Student: What surface does this antibody Fv cover on its target, a eukaryotic RidA family protein?

The target sequence is: MSGTVLHRKSGLVFISGQTAADEDGITAQTERVLQKVDERLAAAGTDKSHILQAQIWLKDIERDFKAMNGVWVQWVDQDNKPARATTEAPMANGKILVEIMVVASAKETP

The starting design is: VH: QVQLVQSGAEVKKPGASVKVSCKAFGYTFTDQAIHWVRQAPGQGLEWVGWILPKVDVANYAQKFQGRVTMTRDTSISTAYMELSRLRSDDTAVYYCARLNLRLKAFDIWGQGTMVTVSS VL: DIQMTQSPSSVSASVGDRVTIACRASESVSNYLNWYQQRPGKAPQLLIYAASKLHSGVPSRFSGSGSGTDFTLTINSLQPEDFATYYCQQSFIFPATFGGGTKLEIK

Structure prediction before any mutation:
């Protein structure tokens, strides 16, 4: 049930932190996490061009930042880059290398 | 004017290595990603991996892990793909392509480099 | 990996004909679907990106449509230069995956 929250008064969409512990390595986990973010944004009627803020947690920032960021740069909307913070943190599961949480705006409906 | 120019055809024996070059012209080499895609004779297109020239970070399709290395030399705007322990089923045309980050598409392709692996 | 299935694998048509080519993804790729044209002995060239947007210099007789899993490339009035192989490709996640291709031949 945790995943997506539409706040009707503000028109904000909150996507729970996404992980992909079943993927092997930081690049594969980041790609799958961003796929999940895209899916949840679409289910909420919005897309990555409407992301306002992104929070990224890495298990090992010294080791994994460049590869994670290499995936991010190729994924992000070049005209609508969110405010982003990336930091190191202990993860809930030892296999989790990356977790990404986003806040987006909803699209206007006619 | 924007183009990618690749090194010439190669003939190799099984077990050897090949290094293909891809030189960029007409755009800032470090601003875009370079991807490598191959095409076996009469077959479709198969993605090999990418490199980000600015930061020298690469990632490879699982099929090629441990056999492929992607590098670059920013001083001459050139990317490289080296494939080792060649097998006959590595015979293919190898393309480099620029991923246009705005389009999310391969908007510029090199002319291709035929690599033939035969005993 | 996301699998891309193209149909038909080949089609014969005459100059002036309207041709449609289908591409299906094994899971949703939103609108991150590109079309390429490859002439014999040449590298692929980008035709359409984001499912429906024509790349610079591509004639308006080409059009793309679809979203999610089902996509179509349409050529409204075939010209002699259009006889080539066409590939769809998803850019939703890596590895980037291509359809098997559709060879368009002159009748």
């Amino acid at each position: 049930m945790s995943g997506t929250v539409l706040h009707r008064k503000s028109g904000l969409v909150f996507i729970s932190g996404q992980t992909a512990a079943d993927e092997d390595g930081i690049t594969a986990q980041t790609e799958r996490v961003l796929q999940k973010v895209d899916e949840r944004l679409a289910a909420a009627g919005t897309d990555k061009s409407h992301i306002l803020q992104a929070q990224i947690w890495l298990k090992d920032i010294e080791r994994d930042f460049k590869a994670m960021n290499g995936v991010w740069v190729q994924w992000v909307d070049q005209d609508n880059k969110p405010a982003r913070a990336t930091t190191e943190a202990p993860m809930a599961n030892g296999k989790i290398l990356v977790e990404i949480m986003v806040v987006a705006s909803a699209k206007e409906t006619p | 004017q924007v183009q990618l120019v690749q090194s010439g055809a190669e003939v190799k024996k099984p077990g050897a290595s090949v290094k293909v070059s891809c030189k960029a012209f007409g755009y800032t080499f470090t601003d875009q990603a370079i991807h490598w895609v191959r095409q076996a004779p009469g077959q479709g297109l198969e993605w090999v991996g990418w490199i980000l020239p600015k930061v020298d970070v690469a990632n490879y399709a699982q099929k090629f892990q441990g056999r492929v290395t992607m590098t670059r030399d920013t001083s001459i705007s050139t990317a490289y793909m080296e494939l080792s322990r060649l097998r006959s089923d590595d015979t293919a045309v190898y393309y480099c392509a620029r991923l246009n980050l705005r389009l999310k598409a391969f908007d510029i392709w090199g002319q291709g480099t035929m690599v033939t692996v035969s005993s | 990996d996301i699998q891309m299935t193209q149909s038909p694998s080949s089609v014969s048509a005459s100059v002036g004909d309207r041709v449609t080519i289908a591409c299906r993804a094994s899971e949703s790729v939103s609108n991150y679907l590109n079309w390429y044209q490859q002439r014999p002995g040449k590298a692929p060239q980008l035709l359409i990106y984001a499912a429906s947007k024509l790349h610079s210099g591509v004639p308006s007789r080409f059009s793309g449509s679809g979203s999610g899993t089902d996509f179509t490339l349409t050529i409204n009035s075939l010209q002699p230069e259009d006889f080539a192989t066409y590939y769809c490709q998803q850019s939703f996640i890596f590895p980037a995956t291509f359809g098997g291709g559709t060879k368009l031949e002159i009748k």

Tutor: It covers a mostly helical patch. The heavy chain lies along the stretch from Lys66 to Asp79, with several side chains gathered around Gln74. The light chain meets Glu31, Gln35, Asp38 and Lys48, and also reaches Gln74. Target residues carry no prefix, while H: and L: mark the binder's heavy and light chains, each numbered sequentially. All structures and binding effects here are computed rather than measured, so experiments might disagree.

Student: Does L:F92I bring about stronger binding than that of the starting design?

Tutor: No, predicted binding is about the same. L:Phe92, in the third light-chain loop, rests against Gln35 and Asp38. The smaller isoleucine reaches only Gln35, which suggests that the ring's contact with Asp38 is dispensable. The start remains our working design, the one each new mutation is made in and compared with.

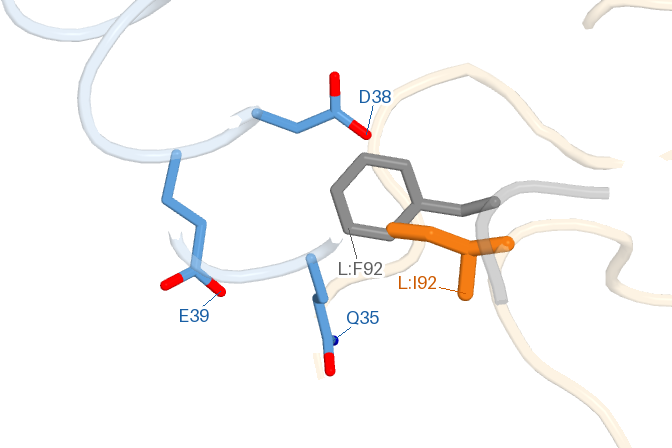
L:F92I beside Gln35, Asp38 and Glu39, with the old side chain gray, the new one orange and target residues blue. Dashes in these pictures mark polar contacts in a single prediction; some don't hold up in repeat predictions, and the text doesn't count them.

Student: If we make H:A33M, do we lose affinity?

Tutor: Yes, predicted affinity falls. H:Ala33, in the first heavy-chain loop, sits against Gln74. With methionine the complex cannot be modelled reliably, so there are no new contacts to inspect. A long side chain may simply not fit there.

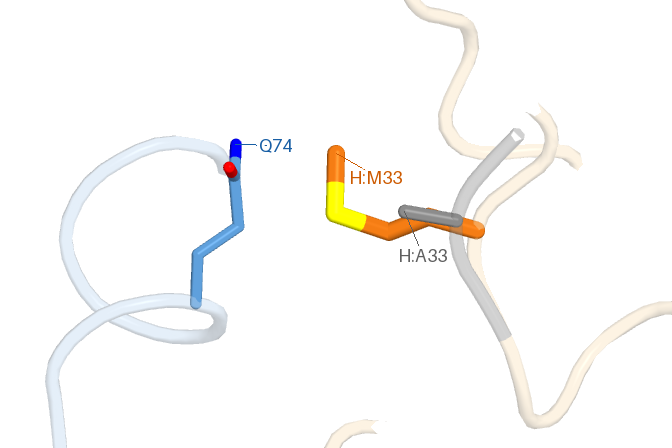
H:A33M next to the target's Gln74.

Student: Consider L:F94Y. Does it raise, lower, or preserve binding?

Tutor: It lowers predicted binding. L:Phe94, in the third light-chain loop, lies against Glu31 and Gln74. Tyrosine adds only a hydroxyl, yet no dependable binding arrangement emerges. Perhaps that group lacks room or a hydrogen-bond partner.

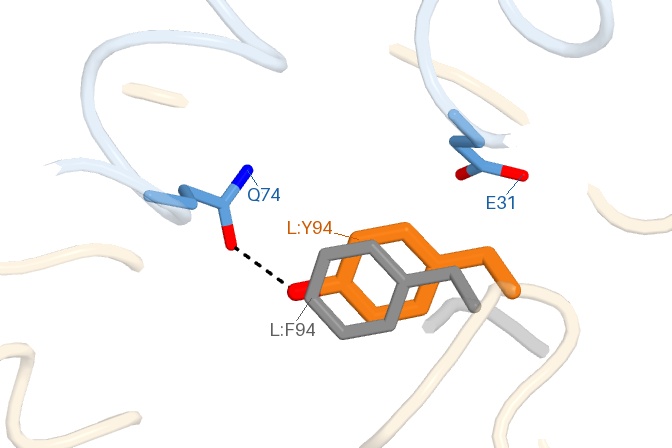
L:F94Y with Glu31 and Gln74 of the target.

Student: Is the L:I93R design worse at binding than the working design?

Tutor: No, it is predicted to be better. In the same loop, L:Ile93 touches Gln35, whereas arginine lies against Asp38. A long, positive side chain plausibly suits this acidic helix, although no salt bridge to Asp38 appears. Other contacts shift too, with L:Tyr32 gaining a hydrogen bond to Asp77. This becomes the working design.

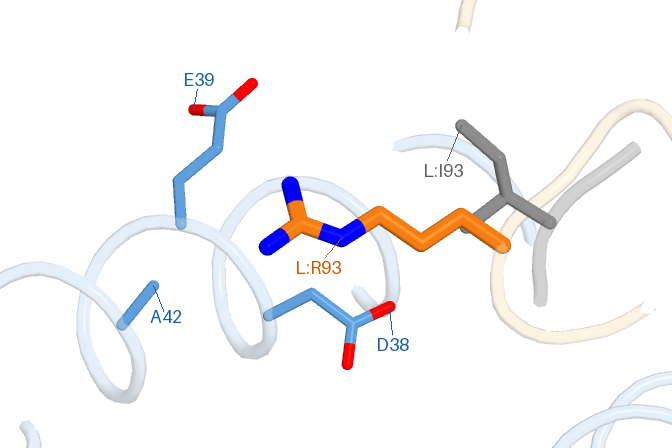
L:I93R near Asp38, Glu39 and Ala42, with the old binder laid onto the new pose.

Student: Is binding better after H:V55L, or not?

Tutor: Not better; it is essentially unchanged in the prediction. This residue in the second heavy-chain loop trades contact with Lys66 for contact with Asn69, while H:Val57 picks up Lys66. The exchange appears even, and valine stays.

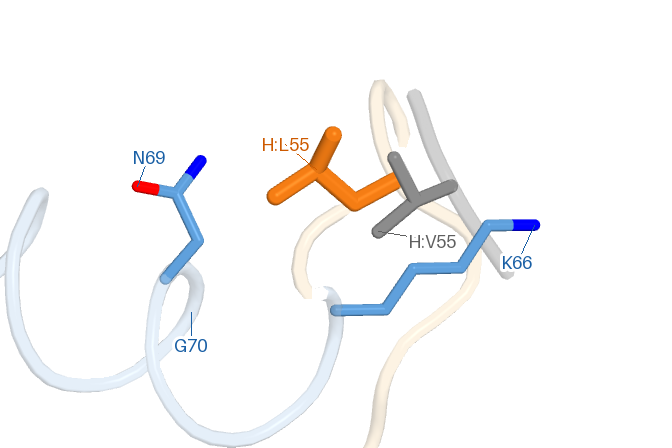
H:V55L near Lys66, Asn69 and Gly70, with the old binder overlaid on the new pose.

Student: Are L:S30L, L:F94L and L:P95S together tolerated without loss of affinity?

Tutor: Yes, and predicted affinity even improves greatly. In the first light-chain loop, L:Ser30 only grazes Asp47, while leucine settles against Asp38 and Ala42. L:Leu94 keeps the phenylalanine's contacts with Val71 and Gln74 but gives up Glu31, Trp75 and a backbone hydrogen bond to Gln35. L:Ser95 brushes Glu31, where proline brushes Gln35.

The whole binder also shifts, bringing the backbone of H:Val55 into a hydrogen bond with Lys66. Added nonpolar contact and a more pliable loop may both help, but no single mutation can take the credit. All three enter the working design.

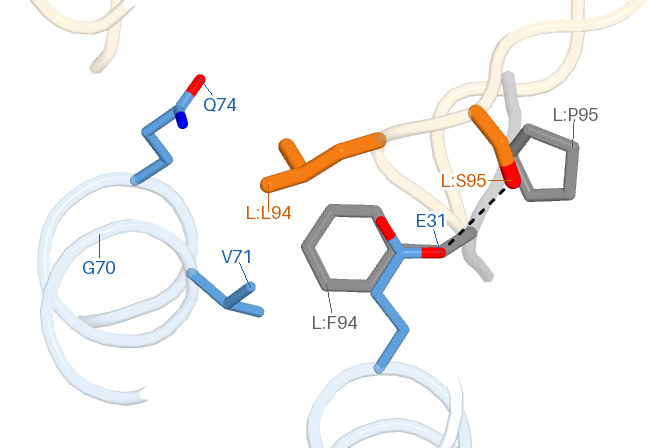
L:F94L and L:P95S among Glu31, Gly70, Val71 and Gln74, with the old binder laid onto the new pose.

Student: Does H:K104H give stronger binding than the working design has?

Tutor: No, modelled binding is level with it. H:Lys104, in the third heavy-chain loop, hydrogen-bonds to the backbone of Gln74, Trp75 and Val76, but sits near the like-charged Lys48. Histidine instead hydrogen-bonds to Lys48 and leans on Trp75. Relief from repulsion may offset the lost bonds. Lysine stays.

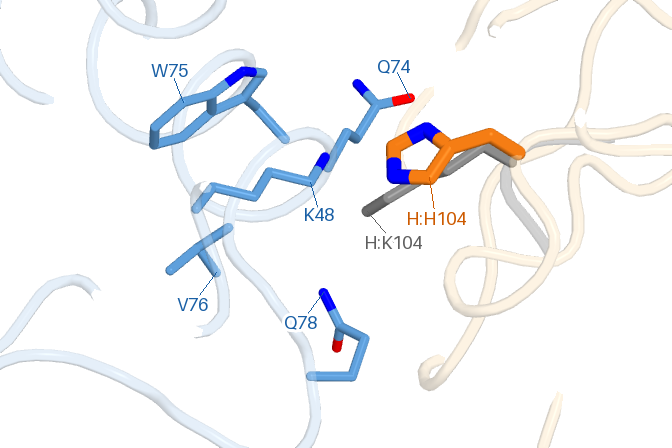
H:K104H with Lys48, Gln74, Trp75, Val76 and Gln78.

Student: If we make H:L52F, do we lose affinity?

Tutor: No, computed affinity is kept. H:Leu52, in the second heavy-chain loop, covers Gly70, Val73 and Gln74. Phenylalanine retains Val73 and Gln74, while the H:Val55 bond to Lys66 disappears. The ring seems to fit without adding anything, so leucine remains.

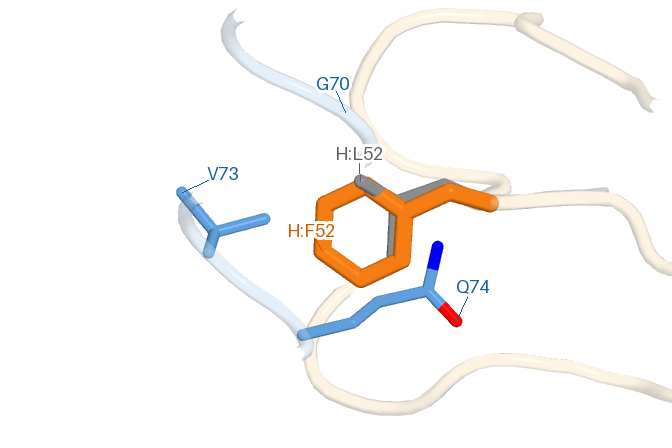
H:L52F beside Gly70, Val73 and Gln74.

Student: Consider H:L99V, L:F92Y and L:L94P together. Do they raise, lower, or preserve binding?

Tutor: They lower predicted binding sharply. H:Leu99, in the third heavy-chain loop, just reaches Gln74, and valine makes no lasting contact. L:Tyr92 adds a hydrogen bond to the Gln35 backbone but loses the phenylalanine's contact with Glu39. L:Pro94 keeps Val71 and Gln74 and adds Glu31. These contacts don't explain so large a drop. Proline may constrain the loop unfavorably, but the three effects cannot be separated here.

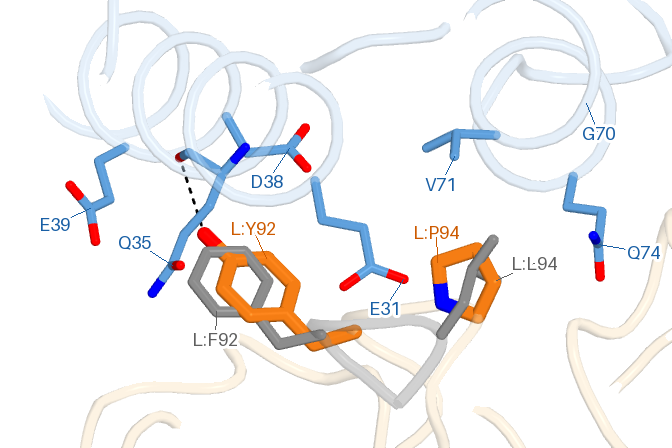
L:F92Y and L:L94P with target residues including Glu31, Gln35, Asp38, Val71 and Gln74.

Student: Is the design with L:L30Y, L:Y32P and L:R93N worse at binding than the working design?

Tutor: Yes, it is predicted to be worse. L:Tyr30 keeps Asp38 and Ala42 and adds Glu39. However, proline removes the hydrogen bond and packing between L:Tyr32 and Lys48. L:Arg93, which by now has a salt bridge to Glu23 and a hydrogen bond to Gln35, gives way to an asparagine that hardly reaches Glu31. Those polar losses are a likely cause, even though L:Asn31 takes up a bond to Lys48.

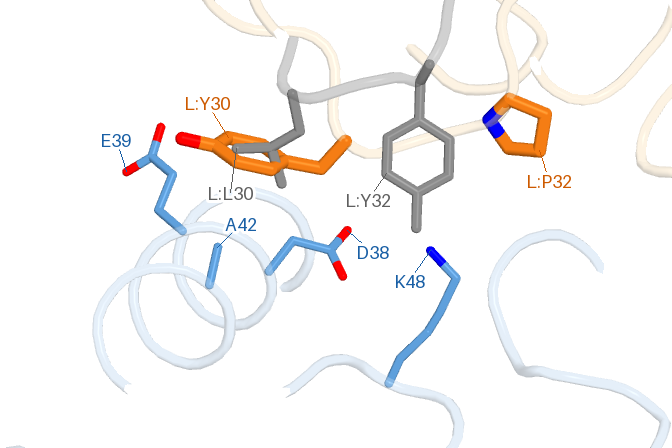
L:L30Y and L:Y32P near Asp38, Glu39, Ala42 and Lys48.

Student: Is binding better after H:A33T, or not?

Tutor: Not better; the prediction is about level. Threonine keeps alanine's contact with Gln74 and adds a hydrogen bond to it. Unlike methionine, this compact residue seems to fit, but its bond may only repay the cost of taking a hydroxyl out of water. Alanine stays.

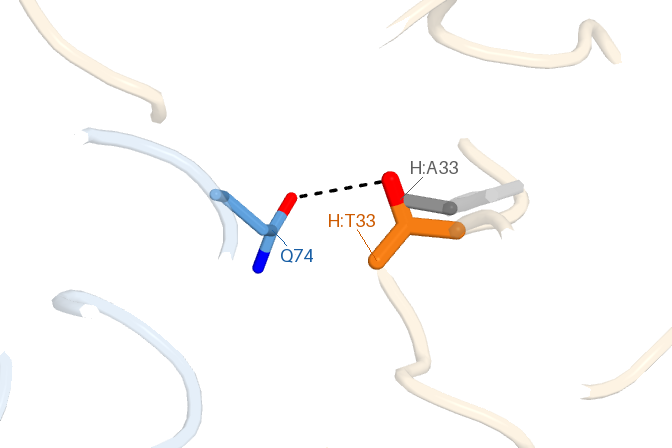
H:A33T alongside the target's Gln74.

Student: Is H:R102P tolerated without loss of affinity?

Tutor: No, modelled affinity drops. H:Arg102, in the third heavy-chain loop, forms a salt bridge with Asp79 in a target loop. Proline has no charge and merely rests on Gln78. The missing charge pair probably matters, and a stiffer backbone may contribute.

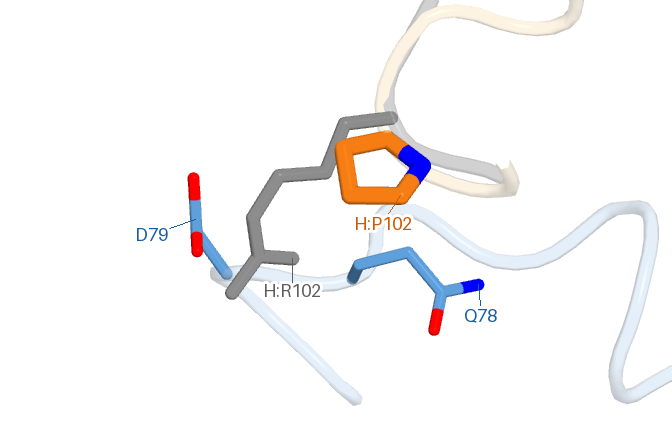
H:R102P beside Gln78 and Asp79.

Student: Does L:S95Y bring about stronger binding?

Tutor: No, expected binding matches the working design. Serine and tyrosine both only skim Glu31, so the ring apparently finds little to hold. The neighboring L:Arg93 and L:Leu94 gain contacts with Glu31 to no net benefit, and serine remains.

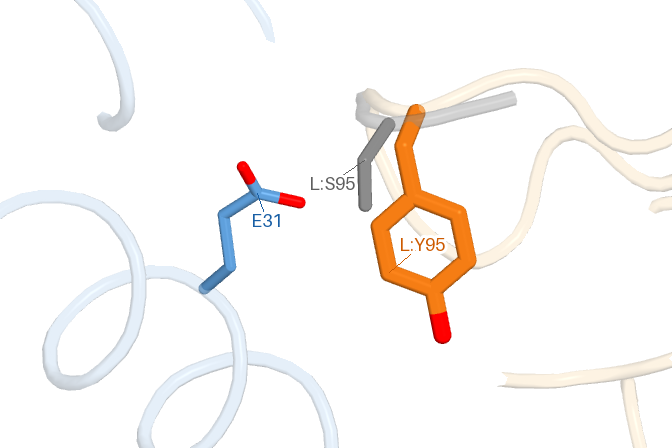
L:S95Y near the target's Glu31.

Student: If we make L:F92Y on its own, do we lose affinity?

Tutor: Yes, predicted affinity falls. L:Phe92 lies across Gln35, Asp38 and Glu39. Tyrosine hydrogen-bonds to Glu39 and the Gln35 backbone, but keeps close packing only with Gln35. Burying its hydroxyl may cost more than those bonds return. This mutation could also account for part of the drop when it is combined with H:L99V and L:L94P.

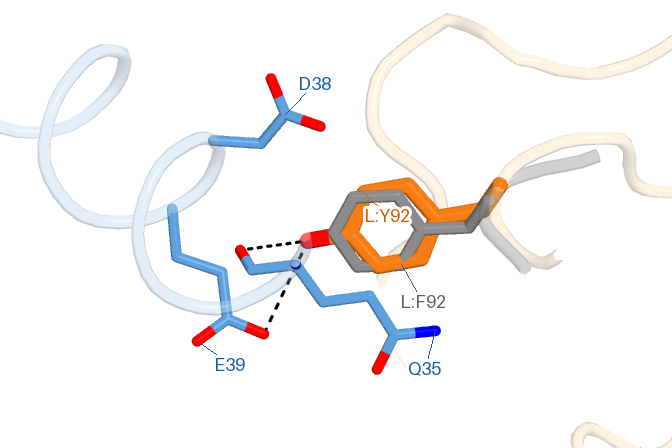
L:F92Y with Gln35, Asp38 and Glu39.

Student: Consider H:V57Y. Does it raise, lower, or preserve binding?

Tutor: It preserves predicted binding. From the second heavy-chain loop, valine and tyrosine both touch Lys66 and Ala67. The extra bulk finds no new partner, so it may face solvent. Valine stays.

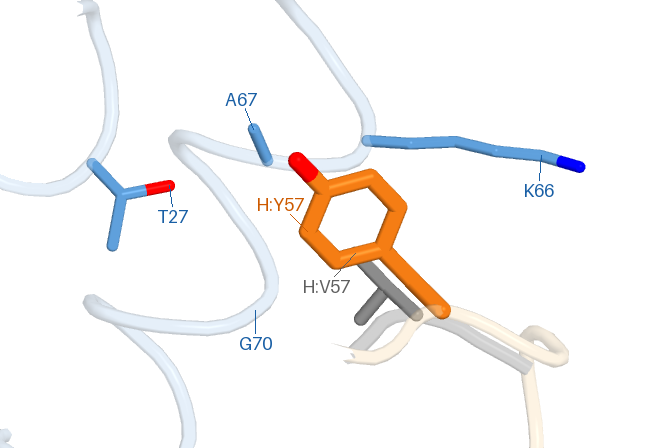
H:V57Y among Thr27, Lys66, Ala67 and Gly70.

Student: With L:F92I made in the present working design, is binding worse?

Tutor: No, it is predicted to be better, and the mutation is carried forward. Isoleucine keeps Gln35 and lets go of Asp38 and Glu39, which alone doesn't explain a gain. Elsewhere, though, L:Glu27 forms a salt bridge with Arg32, and the L:Ser95 backbone hydrogen-bonds to Glu31. The same mutation is neutral in the starting design, so the smaller side chain may help the light chain settle only once the neighboring residues and the pose have changed.

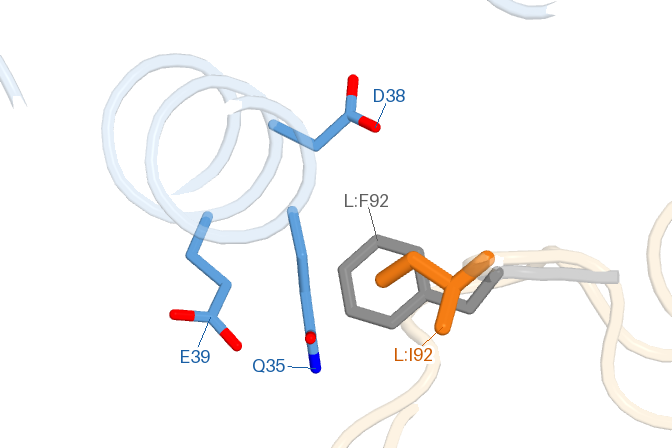
L:F92I next to Gln35, Asp38 and Glu39.

Student: Is binding better after H:L99I, L:S28T and L:L30V, or not?

Tutor: Not better; computed binding is about unchanged. H:Ile99 grazes Gln74 just as leucine does. In the first light-chain loop, L:Thr28 firms up serine's faint contact with Glu39, while L:Val30 keeps Ala42 but loses Asp38. L:Tyr32 switches its hydrogen bond from Lys48 to Asp38. Gains and losses may cancel among these conservative mutations, and none is kept.

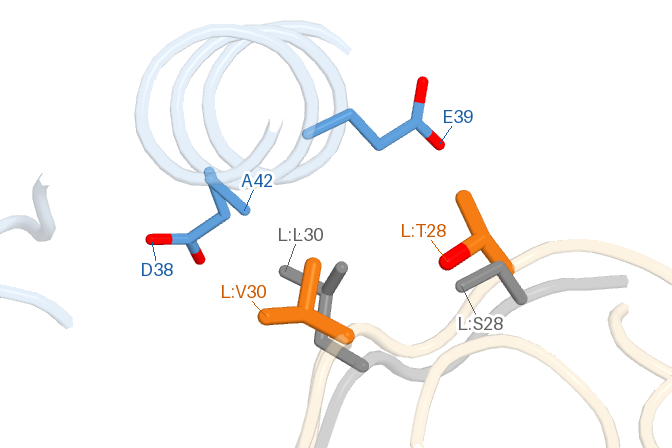
L:L30V and L:S28T beside Asp38, Glu39 and Ala42.

Student: Are H:A33N, H:R102H and L:L94D together tolerated without loss of affinity?

Tutor: No, predicted affinity falls steeply. H:Asn33 still touches Gln74. H:His102 keeps Gln78 but replaces the Asp79 salt bridge with a hydrogen bond. L:Asp94 hydrogen-bonds to Gln74, yet loses Val71 and the backbone bond to Glu31, and puts a negative charge near that glutamate. The L:Arg93 bridge to Glu23 also goes. Poorer charge matching and lost nonpolar contact are plausible causes, though each mutation's share is unknown.

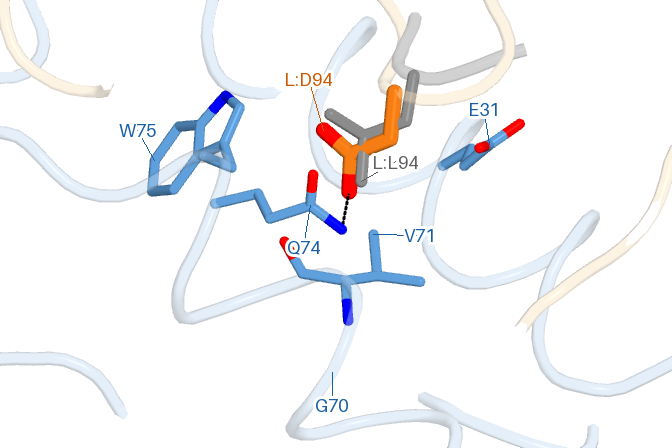
L:L94D among Glu31, Gly70, Val71, Gln74 and Trp75.

Student: Which design ranks highest overall?

Tutor: The one carrying L:S30L, L:F92I, L:I93R, L:F94L and L:P95S, with the heavy chain unchanged. It is predicted to bind far better than the start, and its interface is modelled with confidence.

Its sequence is: VH: QVQLVQSGAEVKKPGASVKVSCKAFGYTFTDQAIHWVRQAPGQGLEWVGWILPKVDVANYAQKFQGRVTMTRDTSISTAYMELSRLRSDDTAVYYCARLNLRLKAFDIWGQGTMVTVSS VL: DIQMTQSPSSVSASVGDRVTIACRASESVLNYLNWYQQRPGKAPQLLIYAASKLHSGVPSRFSGSGSGTDFTLTINSLQPEDFATYYCQQSIRLSATFGGGTKLEIK

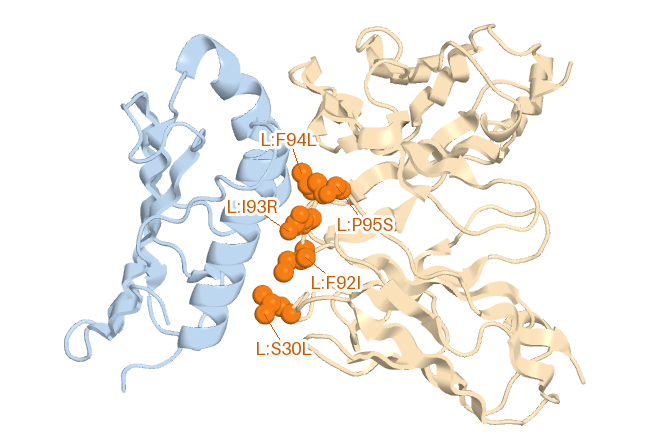
The whole final complex, with the target pale blue, the binder pale orange and side chains that differ from the start as orange spheres.

Student: So what does this target want from a binder?

Tutor: The predictions favor a close fit around Gln74, supplied by a small residue such as H:Ala33, a hydrogen bond from H:His35, and nonpolar packing from H:Trp50, H:Leu52, H:Leu101 and L:Leu94. Around that center they favor positive side chains facing acidic ones, with H:Arg102 at Asp79 and L:Arg93 at Glu23.

They also favor medium-sized aliphatic residues on the light chain: L:Leu30 on Ala42, L:Leu94 on Val71 and, in that setting, L:Ile92 on Gln35. The support for both leucines, for L:Ser95 and for keeping L:Tyr32 against Lys48 comes only from combined mutations. Larger side chains in place of H:Leu52, H:Val55, H:Val57 or L:Ser95 are tolerated without predicted gain.

The predictions argue against methionine in place of H:Ala33, proline in place of H:Arg102, and tyrosine at L:92 or L:94. Proline or aspartate at L:94 is suspect too, though neither appears alone. On this surface, an added hydrogen bond is not enough by itself to improve predicted binding.